# Reading a nanobody interface with a DUF4145 protein, swap by swap

The starting design is a 118-residue nanobody (VHH) that lies against a mostly helical face of the DUF4145 domain-containing protein from Arsenophonus apicola.

Target sequence: MTLPTEDMPEDVKVNYLEAASIYKKSPRGAAVLLRLALQKLCKHLGGDGDNINDDLKKLADKDILSKTLVKVADTIRITGNNAIHPGIIDDRDVDDIAIKLFDFLNIIVRQAITEPKEIKSLYDSK

Starting nanobody: QVQLQESGGGLVQAGGSLRLSCAASGYTGIFELSGWYRQAPGKEREFVAAILDDGETFYADSVKGRFTISRDNAKNTVYLQMNSLKPEDTAVYYCAAYDAGDDGRFYWGQGTQVTVSS

In silico complex, binder last:
Amino acid sequence: MTLPTEDMPEDVKVNYLEAASIYKKSPRGAAVLLRLALQKLCKHLGGDGDNINDDLKKLADKDILSKTLVKVADTIRITGNNAIHPGIIDDRDVDDIAIKLFDFLNIIVRQAITEPKEIKSLYDSK
Amino acid sequence: QVQLQESGGGLVQAGGSLRLSCAASGYTGIFELSGWYRQAPGKEREFVAAILDDGETFYADSVKGRFTISRDNAKNTVYLQMNSLKPEDTAVYYCAAYDAGDDGRFYWGQGTQVTVSS
Repeated sequence: MTLPTEDMPEDVKVNYLEAASIYKKSPRGAAVLLRLALQKLCKHLGGDGDNINDDLKKLADKDILSKTLVKVADTIRITGNNAIHPGIIDDRDVDDIAIKLFDFLNIIVRQAITEPKEIKSLYDSK
Repeated sequence: QVQLQESGGGLVQAGGSLRLSCAASGYTGIFELSGWYRQAPGKEREFVAAILDDGETFYADSVKGRFTISRDNAKNTVYLQMNSLKPEDTAVYYCAAYDAGDDGRFYWGQGTQVTVSS
């Protein structure tokens, strides 16, 4: 499972690492904690902090995130109840979602924080 | 519509115990995750404990063996039994609940103050 990227905000990183610490015991619990980390990251980036799906769309409308990244989140069930199936849960499906969420958080930080900093640094090195 | 209300906070001496309650209203069913977070002055909100809809529980390392989370589904209430309290447990404790329905949503209570004196 991927280490948190250096540019991840501290309150997001705390939730990321807590999810990592429980992942082997409960990938399902880890996935829920990672959704909380994602919600906090969205709020850090200018979202409302109420609904992950709405916040991702809002950030994409502001060109902070790519619209492709928002479509990926919908397709791989990072948002909504499609990540947890009532009554019947395949442990392999839950593990897969948690792993995707770890990666997704790092991708968002890279796109919204790391890459803009790198571009600004290149521009400023005239 | 969904509302979470904490109770049971207060002032207690080190080594003492408190029992926090979090009652949910406006929700029918069992949250996929219910839990407790805390925030001390000047610090980020940190994870304390959680209970899943299947009854599995998780604790931050700093509280393992001292705190116990439980749930009464009939009362739609989650509890945090806090034993062997330390001054570093002083914080505002927030109840949290995660509902995976309708795009997944976290709900938070208003918080209850816990103060542990030496």

All structures and binding changes here are computed predictions, with nothing measured at the bench. Numbering runs sequentially along each chain and follows no antibody scheme.

In the binder's CDR2, Asp53 and Asp54 form salt bridges with target Arg28, Leu52 rests on target Gly29, and Phe58 covers target Ile22, Lys25 and Ser26. Binder Leu33 in CDR1 joins Tyr98 and Phe106 in CDR3 around target Val32. Both rings also reach target Arg35, and Phe106 extends to target Leu36.

The framework takes part too. Its Tyr37 and Trp108 lean on target Leu36, Phe47 meets target Glu18, and Glu44 sits close to the like-charged target Asp11.

## 1. p.Phe58Gly

Scoring p.Phe58Gly suggests poorer binding to the target than the starting design offers. The binder's ring lies across target Ile22, Lys25 and Ser26, and with glycine there the complex cannot be modelled reliably. Glycine removes the whole side chain and loosens the backbone, either of which could account for the drop. The starting design remains the running best.

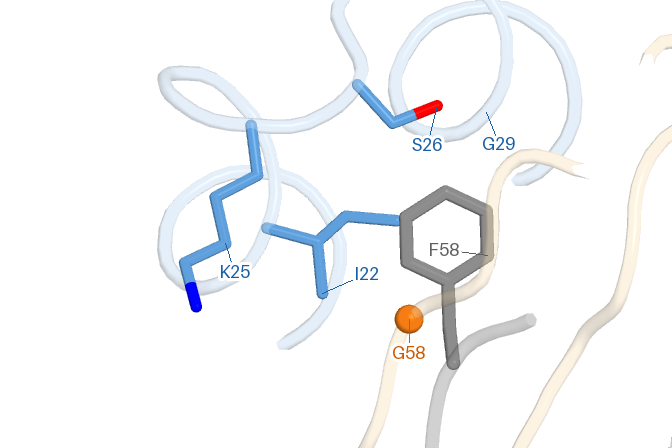
The p.Phe58Gly swap beside target Ile22, Lys25, Ser26 and Gly29, with the old side chain in gray, the new one in orange and target residues in blue. Each close-up shows one of several predicted models, with close polar atoms joined by dashes; the text follows the consensus of the predictions, so the two can differ.

## 2. p.Phe106Trp

If the binder takes on p.Phe106Trp, its engagement with the target is predicted to be greatly enhanced. Tryptophan keeps phenylalanine's contacts with target Val32 and Leu36 but gives up Arg35. Elsewhere, binder Glu32 gains a salt bridge to target Arg28, binder Leu52 settles against that same arginine, and binder Glu56 picks up a hydrogen bond to target Ser26.

My reading is that the broader ring suits this hydrophobic patch and seats the other loops better. This mutant becomes the running best.

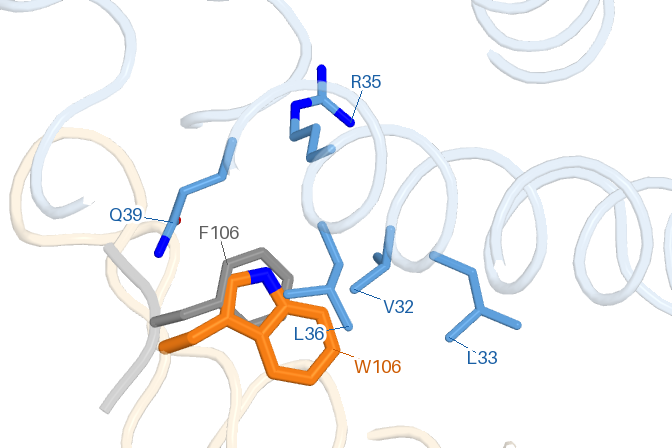
The p.Phe106Trp swap with target Val32, Leu33, Arg35, Leu36 and Gln39.

## 3. p.Trp106Val

For p.Trp106Val, the prediction is a binder far looser than the running best. Tryptophan spans target Val32 and Leu36, a helical turn apart, whereas the valine mutant finds no dependable placement. Valine is hydrophobic too, but probably too short to bridge that distance. Binder Trp106 stays.

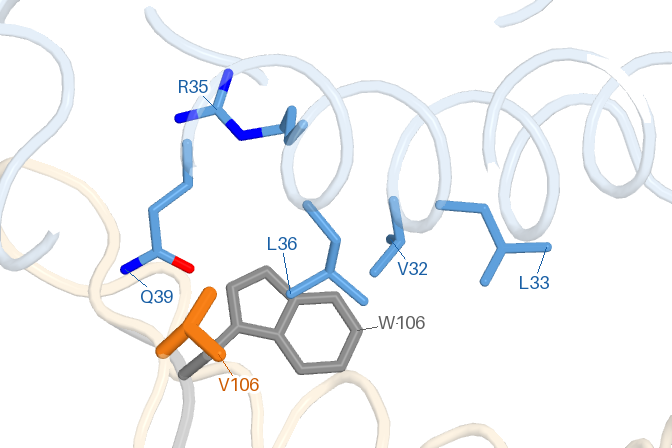
The p.Trp106Val swap near target Val32, Arg35 and Leu36.

## 4. p.Tyr59Phe

Introduce p.Tyr59Phe and what you get is an improvement in predicted binding. The swap removes a hydroxyl from CDR2, yet neither ring makes steady contact with the target. A backbone hydrogen bond between binder Thr57 and target Lys25 is actually lost, so the contacts don't explain the gain. Phe59 joins Trp106 in the running best.

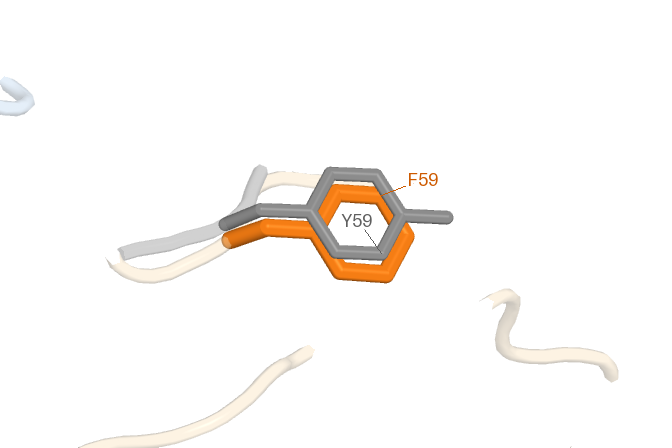
The p.Tyr59Phe swap, with no target residue near enough to draw.

## 5. p.Tyr98Phe

The way I read the prediction, p.Tyr98Phe is a large loss for binding. This CDR3 tyrosine touches target Val32 and Arg35, while phenylalanine keeps only Val32. The hydrogen bond from binder Glu56 to target Ser26 disappears as well.

Chemically this is the same swap as the previous one, but here it falls inside the interface, where a polar tip may suit the neighboring arginine. The running best keeps Tyr98.

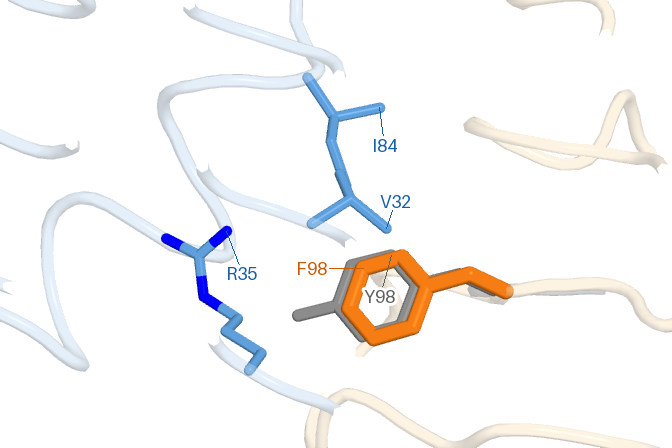
The p.Tyr98Phe swap with target Val32, Arg35 and Ile84.

## 6. p.Glu56Lys

When p.Glu56Lys is evaluated, it badly hurts modelled binding. Binder Glu56 hydrogen-bonds to target Ser26, and the lysine mutant has no convincing bound arrangement. Lysine cannot accept a hydrogen bond as a carboxylate does, and its positive charge is probably unwelcome near target Lys25 and Arg28. The swap is dropped.

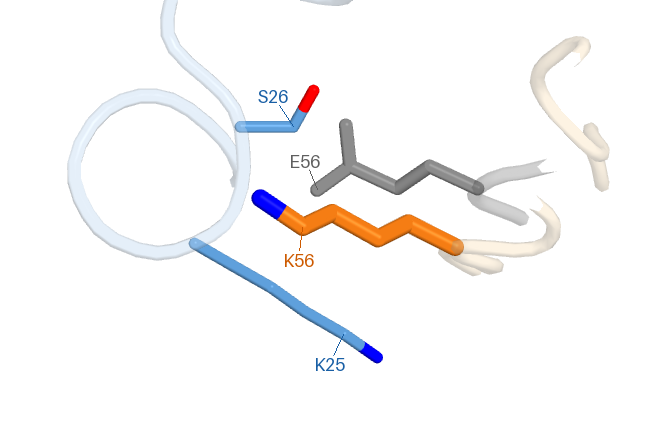
The p.Glu56Lys swap next to target Lys25 and Ser26.

## 7. p.Asp54Trp and p.Glu56Ser

Scoring p.Asp54Trp together with p.Glu56Ser suggests much poorer binding. In the running best, Asp54 pairs with target Arg28 and Glu56 bonds to target Ser26. With both replaced, the binder's position becomes uncertain. Stripping negative charge from CDR2 is a plausible cause, though this mutant alone cannot divide the blame. Neither swap is kept.

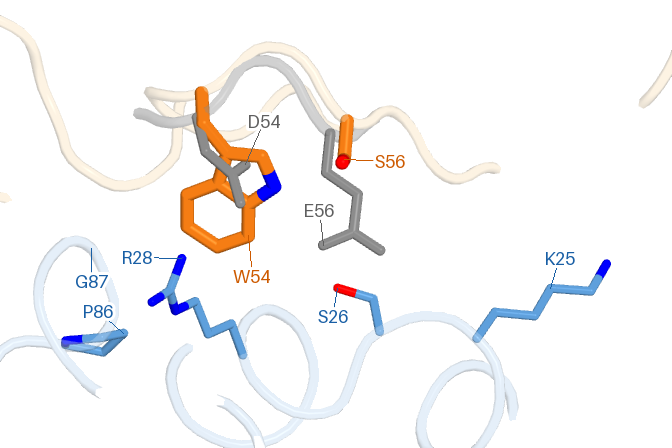
The p.Asp54Trp and p.Glu56Ser swaps near target Lys25, Ser26 and Arg28.

## 8. p.Glu32Val and p.Leu52Tyr

If the binder takes on p.Glu32Val and p.Leu52Tyr, its engagement is expected to be severely impaired. Binder Glu32 forms a salt bridge with target Arg28 and touches target Val32, while binder Leu52 fits against target Arg28 and Gly29.

No trustworthy complex emerges for the mutant. Valine cannot supply the charge and tyrosine may crowd the helix, but the effects can't be separated here. The running best is unchanged.

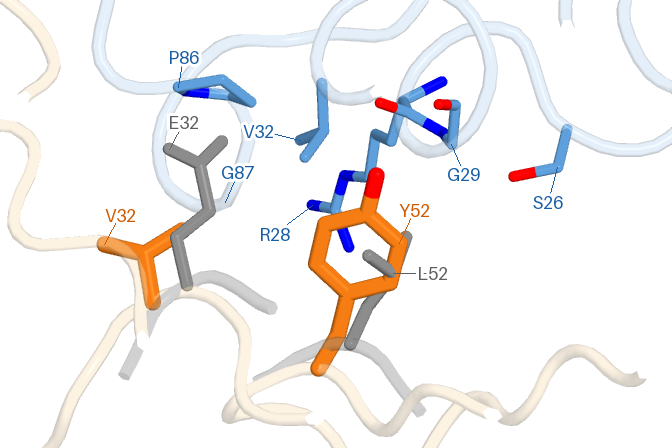
The p.Glu32Val and p.Leu52Tyr swaps around target Arg28, Gly29 and Val32.

## 9. p.Leu52Ala

With p.Leu52Ala, the computed outcome is a much looser binder than the running best. Leucine lies over target Arg28 and Gly29, and the alanine version fails to settle into a clear pose. Since glycine leaves the helix surface open, I suspect leucine fills a space that alanine cannot reach. Binder Leu52 is retained.

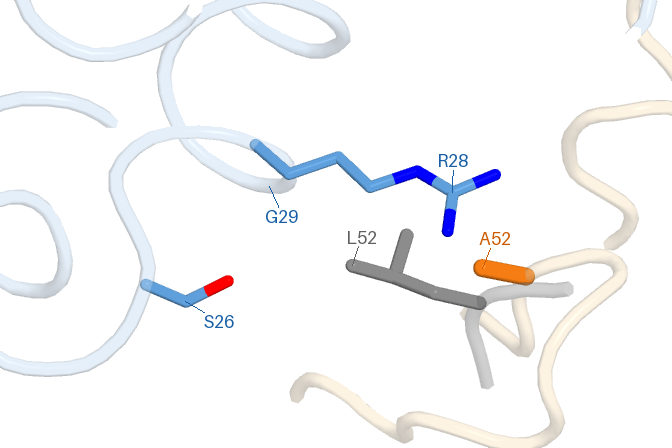
The p.Leu52Ala swap with target Ser26, Arg28 and Gly29.

## 10. p.Glu32Ala

Introduce p.Glu32Ala and you get a steep decline in predicted binding. Alanine lacks the carboxylate that pairs with target Arg28 and has less reach toward target Val32, and the mutant's docking is unresolved. Because this swap comes alone, it suggests that the CDR1 glutamate matters in its own right. Binder Glu32 stays.

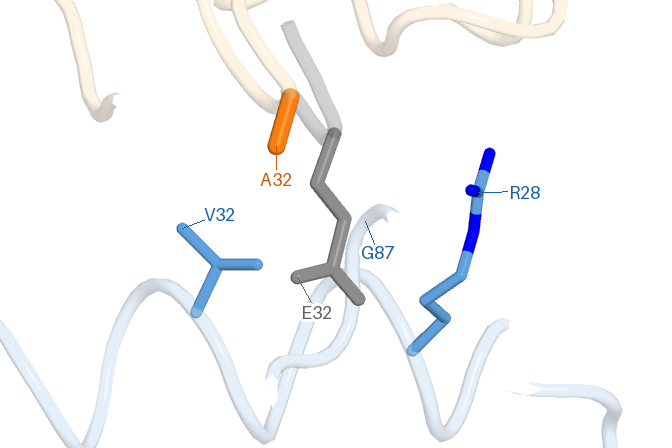
The p.Glu32Ala swap beside target Arg28, Val32 and Gly87.

## 11. p.Asp54Trp

As I see it, p.Asp54Trp is a major loss for modelled binding. A bulky neutral ring replaces a salt-bridge partner of target Arg28, leaving a model too uncertain to read new contacts from. Binder Glu56 is untouched this time, so the tryptophan alone could account for mutant 7, while the serine's own effect remains unknown. The swap is discarded.

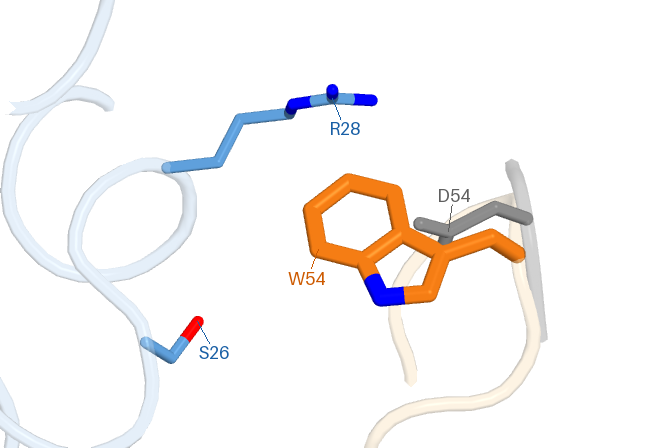
The p.Asp54Trp swap with target Ser26 and Arg28.

## 12. p.Leu33Ile and p.Asp103Tyr

Evaluated as a pair, p.Leu33Ile and p.Asp103Tyr sharply reduce predicted binding. In the running best, binder Leu33 touches target Val32, and Asp103 in CDR3 lies against target Asn51 and Asn53. The mutant has no well-defined fit.

Isoleucine branches closer to the backbone, and tyrosine puts a large ring among small polar groups, so either might be responsible. Both swaps are left behind.

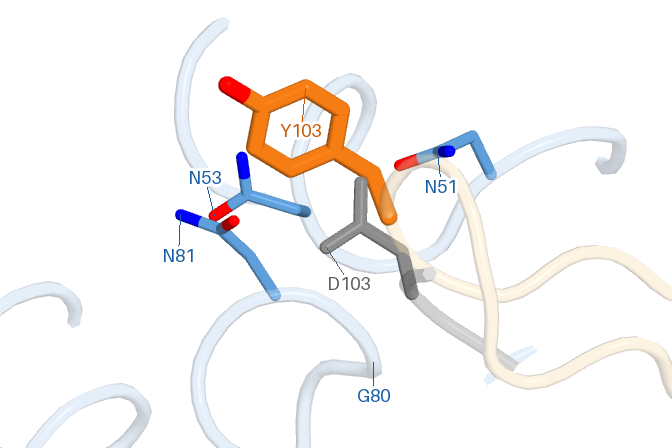
The p.Asp103Tyr swap with target Asn51, Asn53, Gly80 and Asn81.

## 13. p.Asp54Gly

Scoring p.Asp54Gly points to far poorer predicted binding. The carboxylate facing target Arg28 is gone, and the binder cannot be placed with confidence. Glycine adds no bulk, so crowding alone is unlikely to explain this position's sensitivity. The missing salt bridge fits both glycine and tryptophan. The running best keeps Asp54.

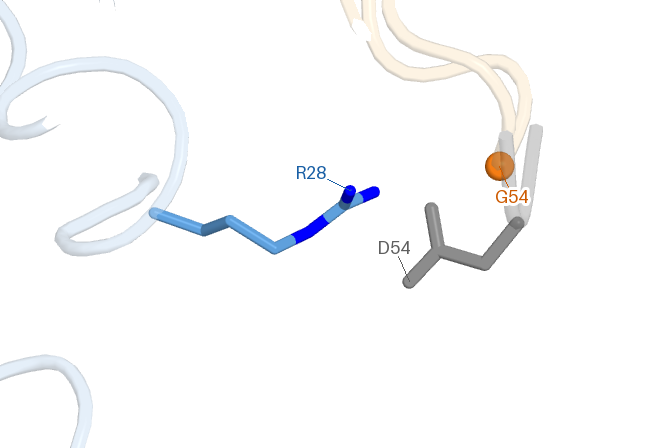
The p.Asp54Gly swap beside target Arg28.

## 14. p.Phe58Val and p.Asp102Tyr

If the binder takes on p.Phe58Val and p.Asp102Tyr, its engagement is predicted to be enhanced. By now binder Phe58 contacts target Ile22, Ser26, Gly29 and Leu33, whereas valine sits more compactly on target Ile22 and Lys25. In CDR3, Asp102 has no steady partner, and its tyrosine replacement only grazes target Ala83 and Ile84.

Unlike the glycine in mutant 1, valine preserves hydrophobic contact with target Ile22, which may be all this position needs. Neither swap is tested alone, so neither gets the credit. Both enter the running best.

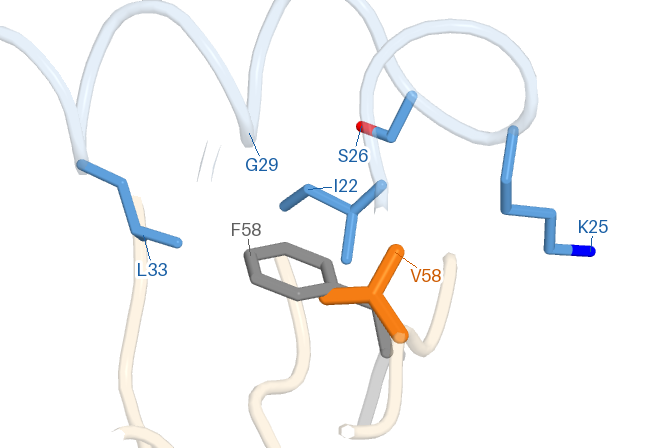
The p.Phe58Val swap with target Ile22, Lys25, Ser26, Gly29 and Leu33.

## 15. p.Asp53Gly

For p.Asp53Gly, the expected result is a far looser binder than the running best. Binder Asp53 forms a salt bridge with target Arg28, and the glycine mutant yields no credible bound structure. The neighboring acids apparently cannot compensate, although extra loop flexibility may also contribute. Asp53 stays in place.

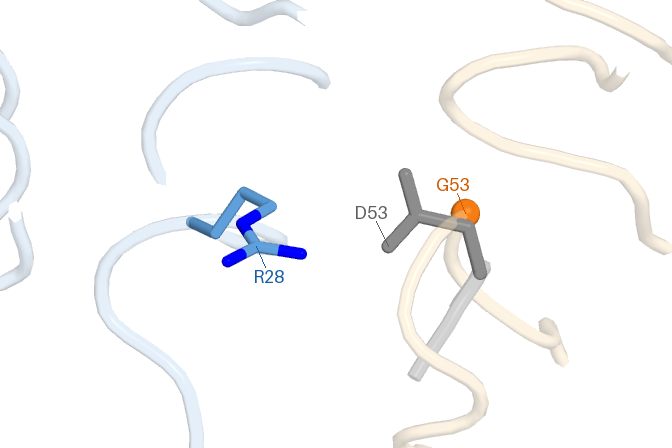
The p.Asp53Gly swap next to target Arg28.

## 16. p.Asp54Phe

Introduce p.Asp54Phe and what you get is a large decline in computed binding. Phenylalanine cannot replace the salt bridge to target Arg28, and the binder's orientation is left in doubt. With tryptophan, glycine and phenylalanine all faring badly here, loss of the carboxylate is the simplest shared explanation. The swap is not carried forward.

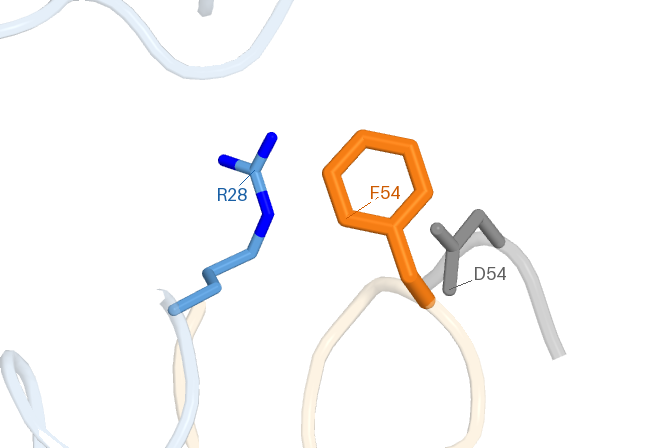
The p.Asp54Phe swap with target Arg28.

## 17. p.Leu52Asp

The way I see it, p.Leu52Asp is a heavy loss for predicted binding. Leucine's contacts with target Arg28 and Gly29 give way to a complex that can't be pinned down.

Another acid near an arginine might sound attractive. Taken with the alanine result, though, this suggests that the position needs a nonpolar side chain with some reach. The running best keeps Leu52.

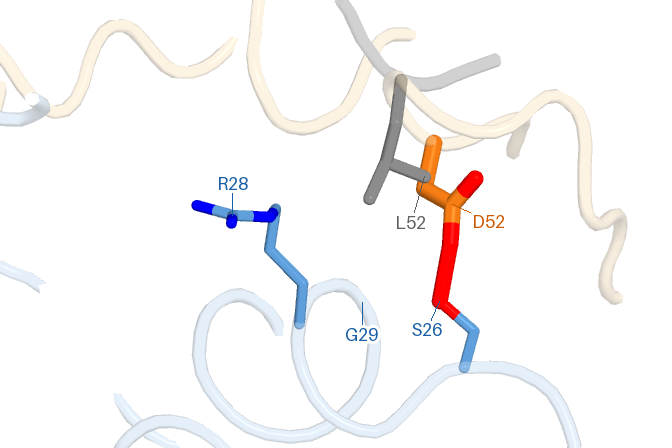
The p.Leu52Asp swap near target Ser26, Arg28 and Gly29.

## What this target wants from a binder

The overall best is mutant 14, which carries p.Phe58Val, p.Tyr59Phe, p.Asp102Tyr and p.Phe106Trp. Its interface is modelled with confidence, and its predicted binding is far better than the starting design's.

Final sequence: QVQLQESGGGLVQAGGSLRLSCAASGYTGIFELSGWYRQAPGKEREFVAAILDDGETVFADSVKGRFTISRDNAKNTVYLQMNSLKPEDTAVYYCAAYDAGYDGRWYWGQGTQVTVSS

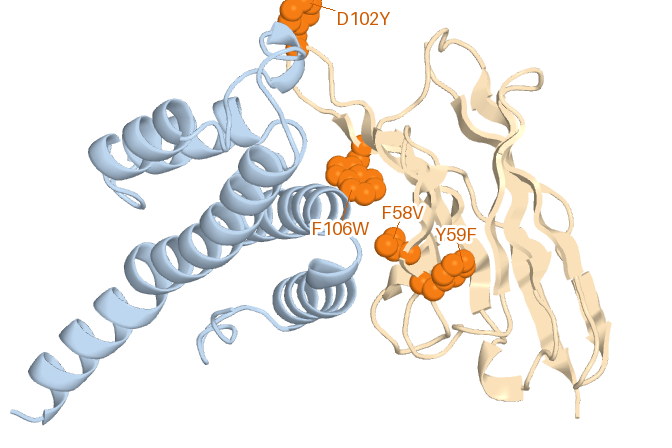
The whole final complex, with the target in pale blue, the binder in pale orange and the side chains that differ from the start as orange spheres.

The predictions favor acidic side chains around target Arg28, supplied by binder Glu32, Asp53 and Asp54. Alongside them, they favor a medium-sized hydrophobic residue, binder Leu52, over target Gly29, and a hydrogen-bond acceptor, binder Glu56, facing target Ser26.

Along target Val32, Arg35 and Leu36, the preference is for aromatics: tryptophan at binder position 106 and tyrosine at 98. Binder Leu33, Tyr37 and Trp108 complete that patch, while binder Phe47 and Asp103 hydrogen-bond to target Glu18 and Asn51 respectively, the former through its backbone. None of those supporting residues is tested alone. Binder position 58 seems to need hydrophobic contact with target Ile22, and valine serves, at least alongside Tyr102. Binder Phe59 is favored for reasons the contacts don't reveal.

The predictions argue against removing any acid that pairs with target Arg28, or putting a positive charge at binder position 56. They also disfavor shrinking or charging the binder's Leu52, trimming the hydroxyl from Tyr98, cutting Trp106 down to a small side chain, and leaving position 58 with no side chain at all.